Biochemist: What is the target, and where does the nanobody sit?

Structural biologist: It is a dirigent protein from ginger, Zingiber officinale. The site spans several strands and neighbouring loops, mixing hydrophobic patches with polar and charged groups. All structures and outcomes here are computed predictions rather than measurements.

Biochemist: The target sequence is: MAYYCSFKPLLLFLFFLIATTQGIDSITTHLHFFLHENYNSPNATSITVINSTTSNPGDFGSIGIFDDEIREGSSVDSKLIGRAQGIAPGVSLRQTTWLVLLNFVFTEGEYNGSSLTVVGRATLEGTSERSIIGGTGKFRMARGYTINTFLIRGGPAVHLIAEYDAYIVH

The starting nanobody is: QVQLQESGGGLVQPGGSLRLSCAASGSISSFYGVGWYRQVPGKERELVATIAWYGQAAFADSARGRFTISRGNAKNTVYLQMNNLKPEDTAVYYCWSLENTPDGTQTWGQGTQVTVSS

The two are predicted to dock like this:
């Protein structure tokens, strides 16, 4: 069995290499969810706490905070699965640009007790990309990005829905 | 307290463009939101485009990809650029803002007519 003897060392090496590659390879996860942002007093989930004192169009020096519901769908009756909590200072002297810093904190399902940390820009575009710079629990050491689009729920009330796709390597 | 005045409405052919302007009597950068509603006679007003207080724009499905929203160099002006206009876009367009206070109230402009027909 000459082939058997010479082939075994190569097969063990390839198995080790495959196993170590799989042990190094990150898990790629895609999440799709909706933030529900309410601007209506007294139940507002998003408020400005420091007003800008400048006249520039970017609201430089303003700071707001938010604590939005994360739901599986855009309907107000959709299953609640977490909260998006963060801050957004106005950071541009010349343009309408905010820095968004938030955590997605999951309270239901597979990722209950885990969080993602996201940082990036908000501008006058309807779609934004932001970086996933970390996480906790099942998302420890996470990296990736989010794409979000704001949707207007119909009707007379001001309800904004942020549709998110998160692409996570963890 | 803040007063809003729209301009830039008019008659345009399908596929055309219009730019609506909204001038405020004071700074609008301190509001939770600023934007544009429209109303077709016999229907409720609908929010078409807004800038959230943290700067990201939101659009109704009917406007997404065709409309853009911006602020002027000063904090007191908001623009709605409307491209590829359709007959269904015919409405009175209202500038709108929501005051950034716990008891914040909505502020409305007088409206500007947009008519899209051949």
């Amino acid at each position: 069995m000459a082939y058997y003897c010479s082939f075994k060392p190569l097969l063990l090496f390839l198995f080790f290499l495959i196993a170590t590659t799989q042990g190094i390879d990150s898990i790629t996860t895609h999440l799709h969810f909706f933030l529900h942002e309410n601007y209506n007093s007294p139940n507002a989930t998003s408020i400005t706490v420091i007003n800008s004192t400048t006249s520039n169009p970017g609201d430089f020096g303003s700071i707001g905070i938010f604590d939005d519901e994360i739901r599986e769908g855009s309907s107000v009756d959709s299953k609640l699965i977490g909260r998006a909590q963060g801050i957004a200072p106005g950071v541009s002297l010349r343009q309408t640009t905010w820095l968004v810093l938030l955590n997605f904190v999951f309270t239901e399902g597979e990722y209950n007790g885990s969080s993602l940390t996201v940082v990036g820009r908000a501008t006058l575009e309807g779609t934004s990309e932001r970086s996933i710079i970390g996480g906790t629990g099942k998302f420890r050491m996470a990296r990736g990005y989010t794409i979000n689009t704001f949707l207007i729920r119909g009707g007379p009330a001001v309800h904004l829905i942020a549709e998110y796709d998160a692409y996570i390597v963890h | 307290q803040v007063q809003l005045q729209e301009s830039g409405g008019g008659l345009v052919q399908p596929g055309g463009s219009l730019r609506l302007s909204c001038a405020a009597s004071g700074s609008i950068s301190s509001f939770y939101g600023v934007g544009w509603y429209r109303q077709v006679p016999g229907k409720e007003r609908e929010l078409v485009a807004t800038i959230a207080w943290y700067g990201q724009a939101a659009f109704a499905d009917s406007a997404r990809g065709r409309f853009t929203i911006s602020r002027g160099n000063a904090k007191n002006t908001v623009y709605l650029q409307m491209n590829n206009l359709k007959p269904e876009d015919t409405a009175v367009y209202y500038c709108w803002s929501l005051e950034n206070t716990p008891d914040g109230t909505q502020t409305w402009g007088q409206g500007t007519q947009v008519t899209v027909s051949s």

Numbering runs sequentially along each chain, and the best design so far is the reference. What happens on changing the binder's threonine 50 to histidine and proline 102 to arginine?

Structural biologist: That is a predicted loss. In the reference, Thr50 in CDR2 rests against target Leu160, and the backbone of Pro102 in CDR3 hydrogen-bonds to target Ser41. Histidine may be too bulky, but the variant has no reliable placement, so its contacts are unknown.

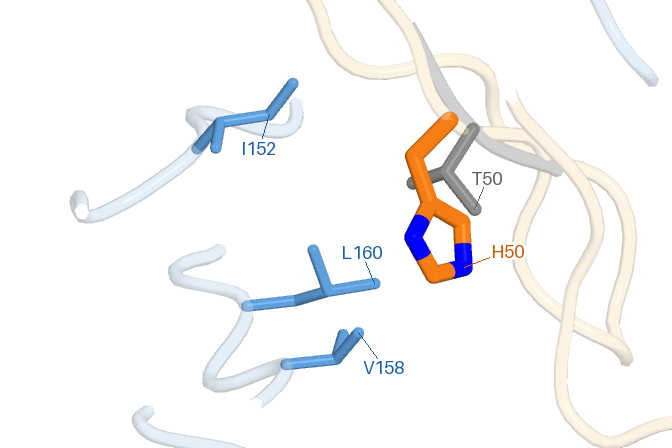
Threonine 50 to histidine, with the old side chain gray, the new one orange, and target Ile152, Val158 and Leu160 blue. These views use one predicted model apiece and draw its polar contacts as dashes; the discussion ignores those that don't recur across predictions.

Biochemist: What about glycine 55 to threonine, proline 102 to tyrosine and aspartate 103 to serine?

Structural biologist: The modelled interface deteriorates sharply. Gly55 in CDR2 shares a backbone hydrogen bond with target Leu124, which a branched residue might distort. Both CDR3 replacements fall beside target Ser41 and could also contribute.

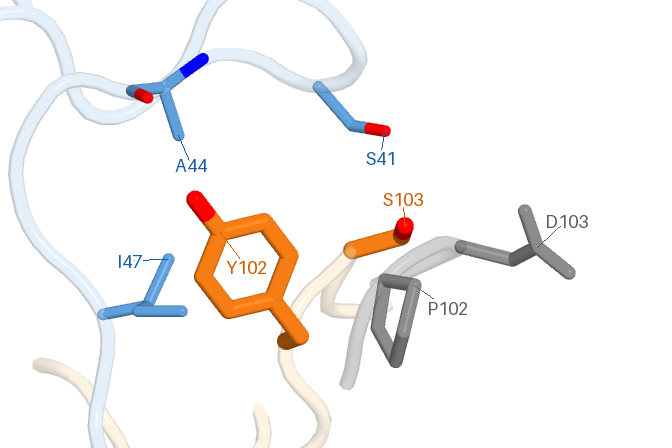
Proline 102 to tyrosine and aspartate 103 to serine, overlaid on the reference pose, with target Ser41, Ala44 and Ile47.

Biochemist: And tyrosine 32 to arginine, asparagine 100 to leucine and glycine 104 to phenylalanine?

Structural biologist: This variant comes out far behind in the prediction. Tyr32 in CDR1 and Gly104 in CDR3 have no consistent partner, and Asn100 only grazes target Thr48, so the contacts don't explain it.

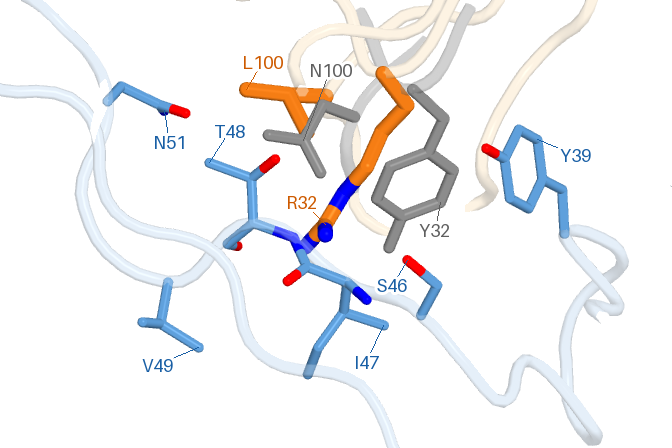
Tyrosine 32 to arginine and asparagine 100 to leucine, overlaid on the reference pose, with target Tyr39, Ile47 and Thr48.

Biochemist: Serine 30 to glycine, tyrosine 32 to glycine and alanine 58 to leucine?

Structural biologist: Together they are predicted to weaken binding greatly. Ala58 in CDR2 lies against target Phe150 and Ile152, where leucine may not fit. The glycines could also loosen CDR1.

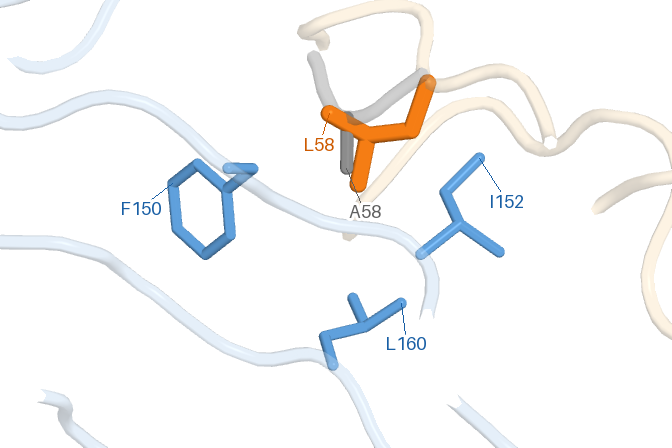
Alanine 58 to leucine, with target Phe150, Ile152 and Leu160.

Biochemist: How do isoleucine 51 to arginine and tyrosine 54 to phenylalanine fare?

Structural biologist: They bring a large predicted loss. In CDR2, Ile51 touches target Leu124, an unlikely partner for a charge. Tyr54 sits among target Ala88, Trp98 and Phe150 and hydrogen-bonds to target Glu37. Phenylalanine keeps the ring but lacks the hydroxyl for that bond.

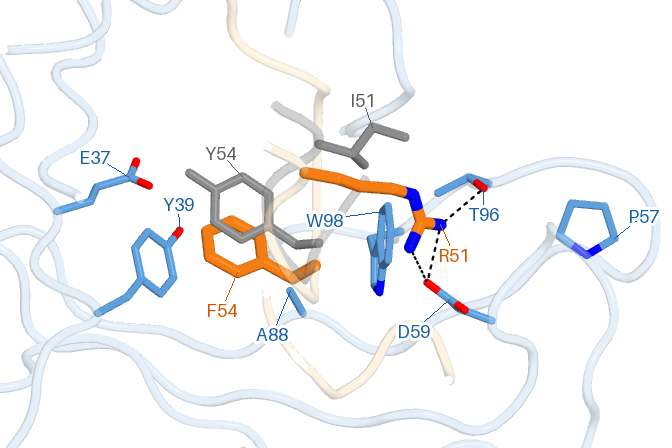
Tyrosine 54 to phenylalanine and isoleucine 51 to arginine, with target Glu37, Ala88 and Trp98.

Biochemist: Glycine 55 to serine, alanine 57 to leucine and leucine 98 to valine?

Structural biologist: That combination is predicted to be very damaging. Gly55 and Ala57 pair their backbones with target Leu124 and Glu125, and larger residues might disturb this. In CDR3, valine may fall short of target Tyr39, which Leu98 reaches.

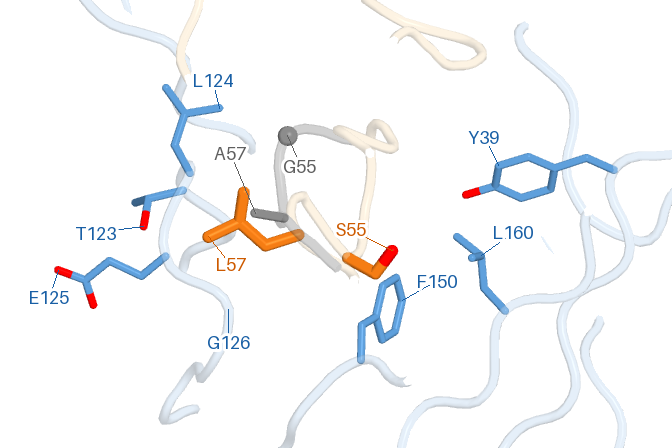
Glycine 55 to serine and alanine 57 to leucine, overlaid on the reference pose, with target Leu124 and Glu125.

Biochemist: What of threonine 50 to tyrosine, alanine 57 to phenylalanine and alanine 58 to tyrosine?

Structural biologist: The prediction puts it far behind. These small binder residues lie against target Leu160, Leu124, Phe150 and Ile152. Aromatic rings suit such hydrophobic partners chemically, but probably lack room.

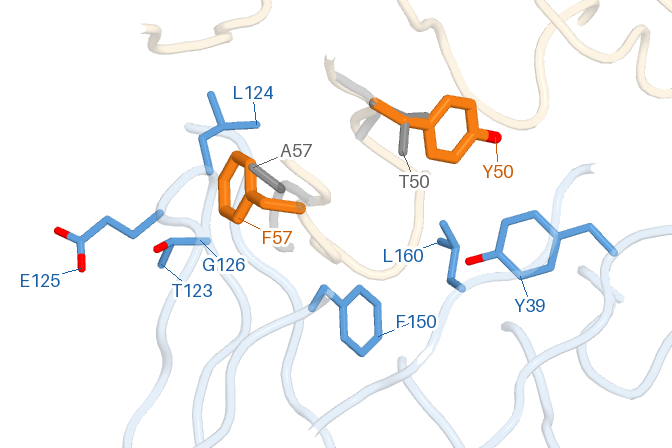
Alanine 57 to phenylalanine and threonine 50 to tyrosine, overlaid on the reference pose, with target Leu124, Phe150 and Leu160.

Biochemist: Glutamine 56 to arginine, alanine 57 to serine and asparagine 100 to glutamate?

Structural biologist: Binding is predicted to weaken substantially. Gln56 in CDR2 hydrogen-bonds to target residues including Ser128, Arg130 and Asn148. Arginine could disrupt that network and be repelled by the target's Arg130.

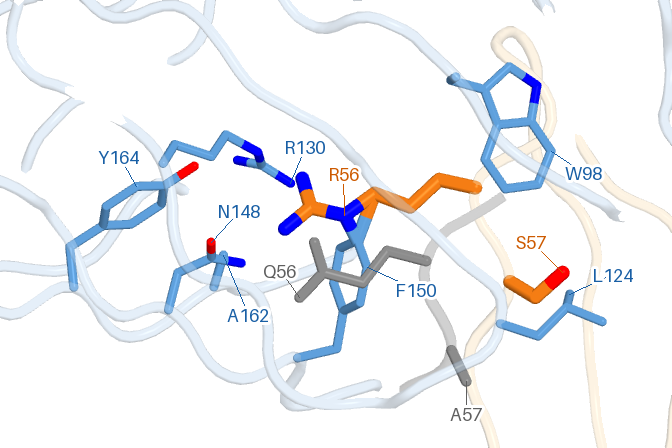
Glutamine 56 to arginine and alanine 57 to serine, with target Leu124, Arg130 and Asn148.

Biochemist: And tyrosine 54 to phenylalanine with phenylalanine 59 to proline?

Structural biologist: The predicted loss is large. The hydroxyl that bonds to target Glu37 disappears again. Binder Phe59 only brushes the target around Ile152, but proline could distort the end of CDR2.

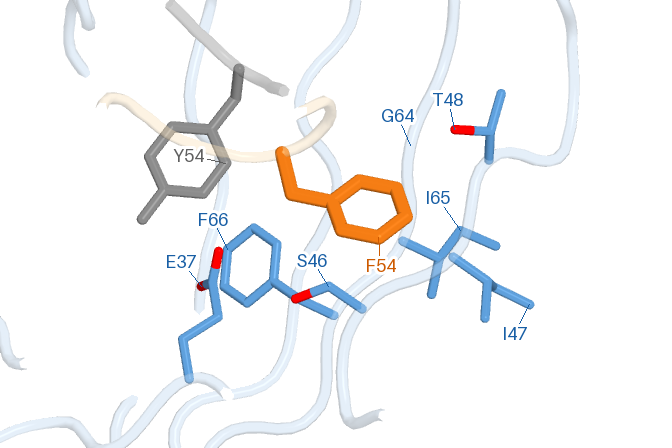
Tyrosine 54 to phenylalanine, with target Glu37, Ser46 and Phe66.

Biochemist: Tyrosine 32 to glutamate and tyrosine 54 to aspartate?

Structural biologist: Here the modelled interface deteriorates badly. Aspartate removes the ring lying against target Trp98 and would bring a negative charge near target Glu37, probably an unfavorable pairing.

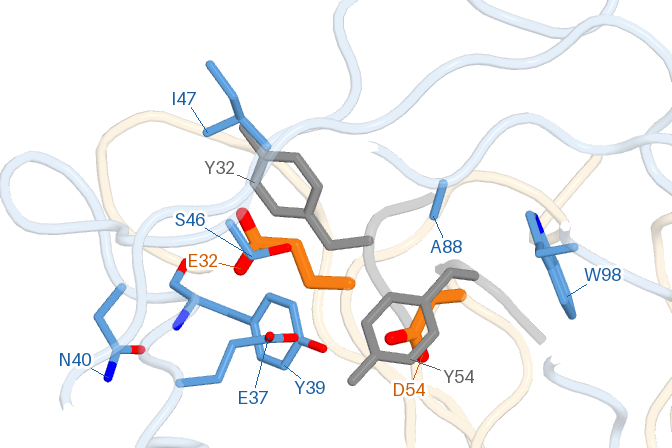
Tyrosine 54 to aspartate and tyrosine 32 to glutamate, with target Glu37, Tyr39 and Trp98.

Biochemist: How about serine 29 to tyrosine, tyrosine 32 to alanine and tyrosine 54 to phenylalanine?

Structural biologist: It comes out behind in the prediction, so the starting design remains the reference. Ser29 in CDR1 only skims target Asp59. Losing the bond to target Glu37 is a plausible cause, though it isn't isolated.

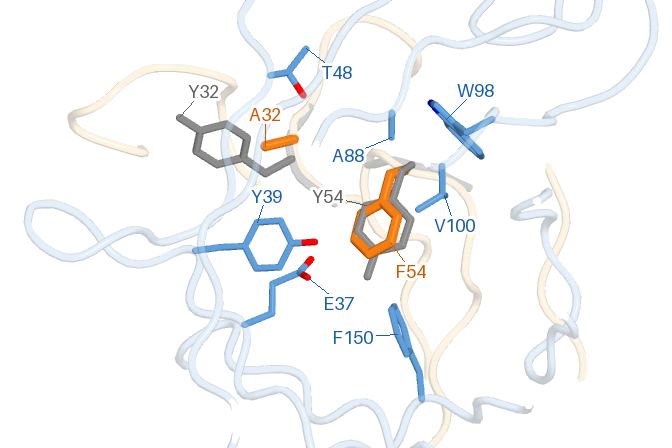
Tyrosine 54 to phenylalanine and tyrosine 32 to alanine, with target Glu37, Tyr39 and Trp98.

Biochemist: Tyrosine 32 to arginine, glycine 33 to isoleucine and glutamine 56 to glutamate?

Structural biologist: This is a predicted gain, and all three carry into the new reference. Previously unengaged CDR1 positions now reach the target. Arg32 hydrogen-bonds to target Ser41 and the Tyr39 backbone, lying along Tyr39, Ala44 and Ile47, while Ile33 meets target Tyr39 and Leu160. Glu56 gives up several of glutamine's hydrogen bonds, but keeps target Ser128, touches Ala122 and Phe150, and forms a salt bridge with Arg130. Binder Gly55 loses its backbone bond. Arg32 also appears in an earlier losing variant, so any benefit seems to depend on the accompanying replacements.

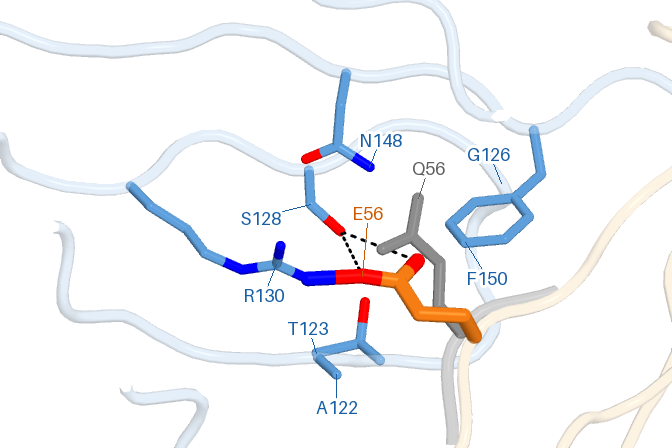
Glutamine 56 to glutamate, with target Ala122, Ser128, Arg130 and Phe150.

Biochemist: From there, arginine 32 to tyrosine and aspartate 103 to threonine?

Structural biologist: The pair is predicted to be highly damaging. Asp103 hardly reaches target Ser41, so the likelier cause is removing Arg32, whose long side chain donates hydrogen bonds to that target loop.

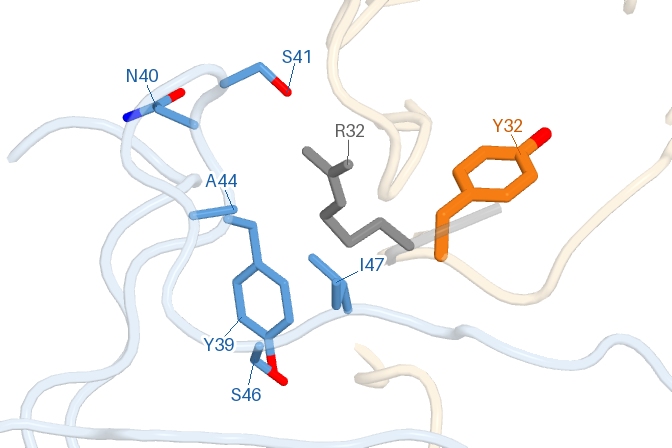
Arginine 32 to tyrosine, with target Tyr39, Ser41, Ala44 and Ile47.

Biochemist: Tyrosine 54 to phenylalanine, alanine 57 to glycine and asparagine 100 to methionine?

Structural biologist: That falls far behind in the prediction. Each removes something the reference uses: the hydroxyl for target Glu37, the methyl against target Leu124, and the amide of Asn100, a residue now hydrogen-bonded to the backbone of target Thr48.

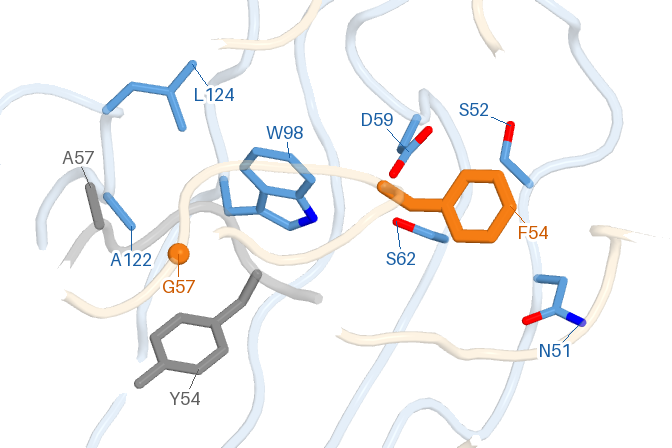
Tyrosine 54 to phenylalanine and alanine 57 to glycine, overlaid on the reference pose, with target Trp98 and Leu124.

Biochemist: What about tyrosine 54 to leucine with alanine 57 to glycine?

Structural biologist: They are predicted to weaken binding severely. Leucine is hydrophobic, but its side chain cannot hydrogen-bond to target Glu37. Glycine offers less surface to target Leu124 and may make CDR2 too flexible.

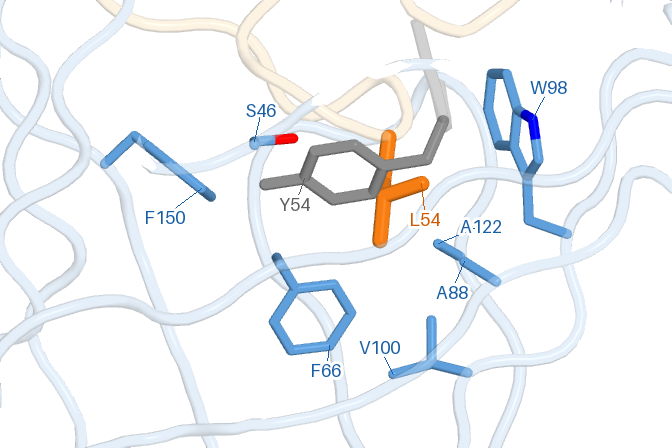
Tyrosine 54 to leucine, with target Phe66, Ala88 and Trp98.

Biochemist: Serine 30 to asparagine, leucine 98 to isoleucine and aspartate 103 to glutamate?

Structural biologist: The modelled interface improves, making this variant the reference. Asn30 hydrogen-bonds to target Asn51, where the shorter serine has no stable contact. Ile98 stays against target Tyr39, Glu103 still only grazes target Ser41, and binder Tyr54 regains target Phe150. The new bond may help, but the credit cannot be divided.

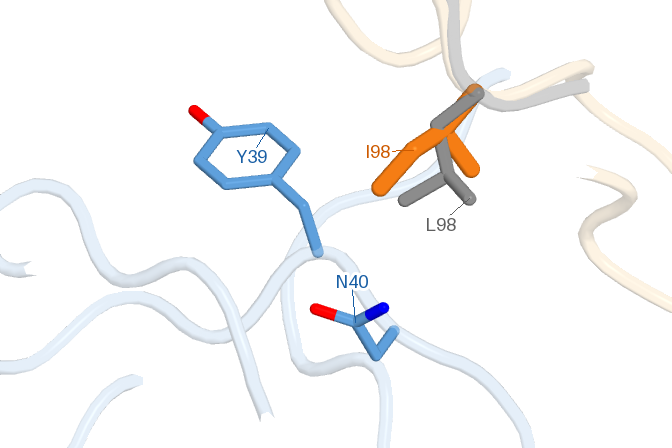
Leucine 98 to isoleucine, with target Tyr39 and Asn40.

Biochemist: And threonine 50 to phenylalanine, asparagine 100 to lysine and glutamate 103 to histidine?

Structural biologist: A large predicted loss follows. Thr50 lightly touches target Ile152 and Leu160, and a ring may overfill the gap. Lysine may also forfeit Asn100's bond to target Thr48.

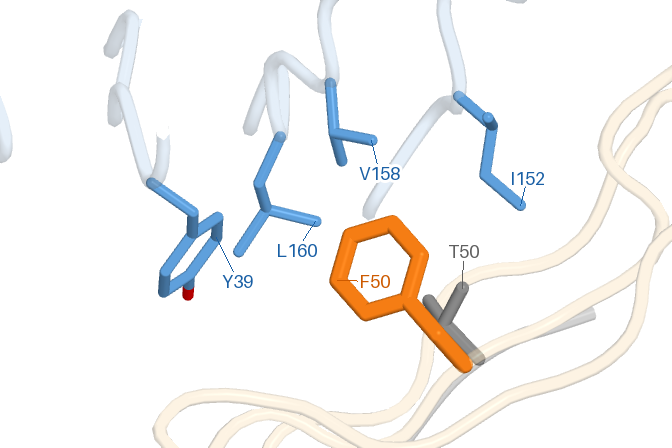
Threonine 50 to phenylalanine, with target Ile152, Val158 and Leu160.

Biochemist: Threonine 50 to valine and phenylalanine 59 to methionine?

Structural biologist: This variant comes out far ahead in the prediction, and both replacements are kept. Valine, about threonine's size with a methyl in place of the hydroxyl, settles against target Ile152, plausibly a better match for that hydrophobic patch. Met59, like phenylalanine, makes only glancing contact. Binder Ala58, Ala60 and Ile98 gain target Leu151, Ile152 and Asn40 respectively, while some contacts with target Leu160 and Phe150 go. Neither replacement's effect is isolated.

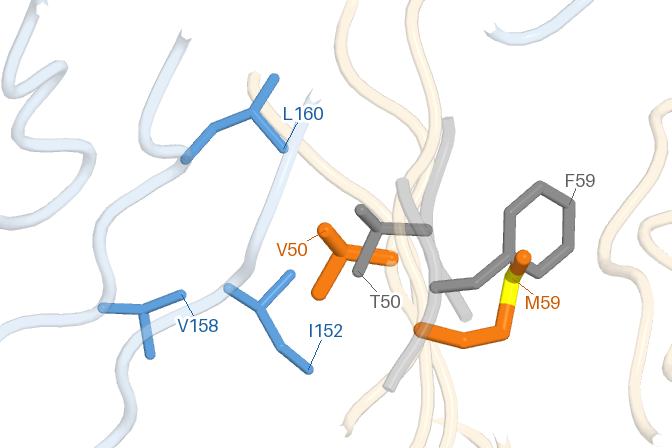
Threonine 50 to valine and phenylalanine 59 to methionine, with target Ile152, Val158 and Leu160.

Biochemist: Which design is best overall?

Structural biologist: That one, far ahead of the start in the prediction and with a confidently modelled interface. It carries Asn30, Arg32, Ile33, Val50, Glu56, Met59, Ile98 and Glu103.

Its sequence is: QVQLQESGGGLVQPGGSLRLSCAASGSISNFRIVGWYRQVPGKERELVAVIAWYGEAAMADSARGRFTISRGNAKNTVYLQMNNLKPEDTAVYYCWSIENTPEGTQTWGQGTQVTVSS

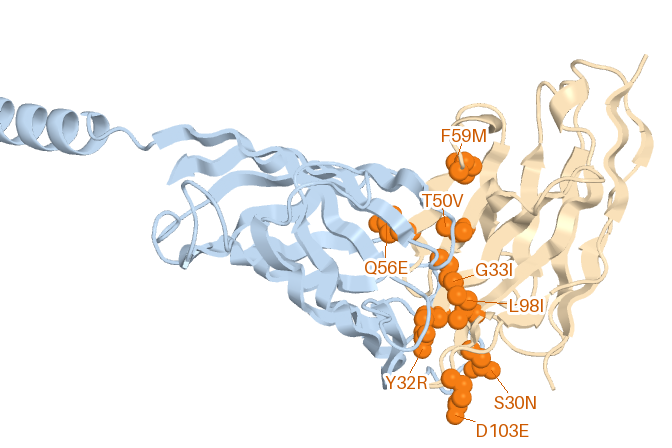
The whole final complex, with the target pale blue, the binder pale orange and side chains that differ from the start as orange spheres.

Biochemist: So what does this target want from a binder?

Structural biologist: The predictions favor an interface built around CDR2. Trp53 lies against target Ile47 and Phe66 and bonds to Ser46, Tyr54 offers a ring to target Trp98 and a hydroxyl to Glu37, and an acidic residue at binder position 56 pairs with target Arg130. Compact hydrophobic residues at binder positions 50, 58 and 60 suit the target strand from Phe150 to Ile152.

Around that core, arginine at binder position 32 and aliphatic side chains at 33 and 98 gather on target Tyr39, and Asn100 bonds to the backbone of target Thr48. Framework Arg71 and Lys75 form salt bridges with target Asp59, although they, like Trp53, are never varied.

The predictions disfavor variants with rings at binder position 50, bulk at 58, a positive charge at 56, or replacements of Tyr54, Gly55, Ala57, Asn100 or Pro102. Since every variant combines replacements, each of these preferences is an inference.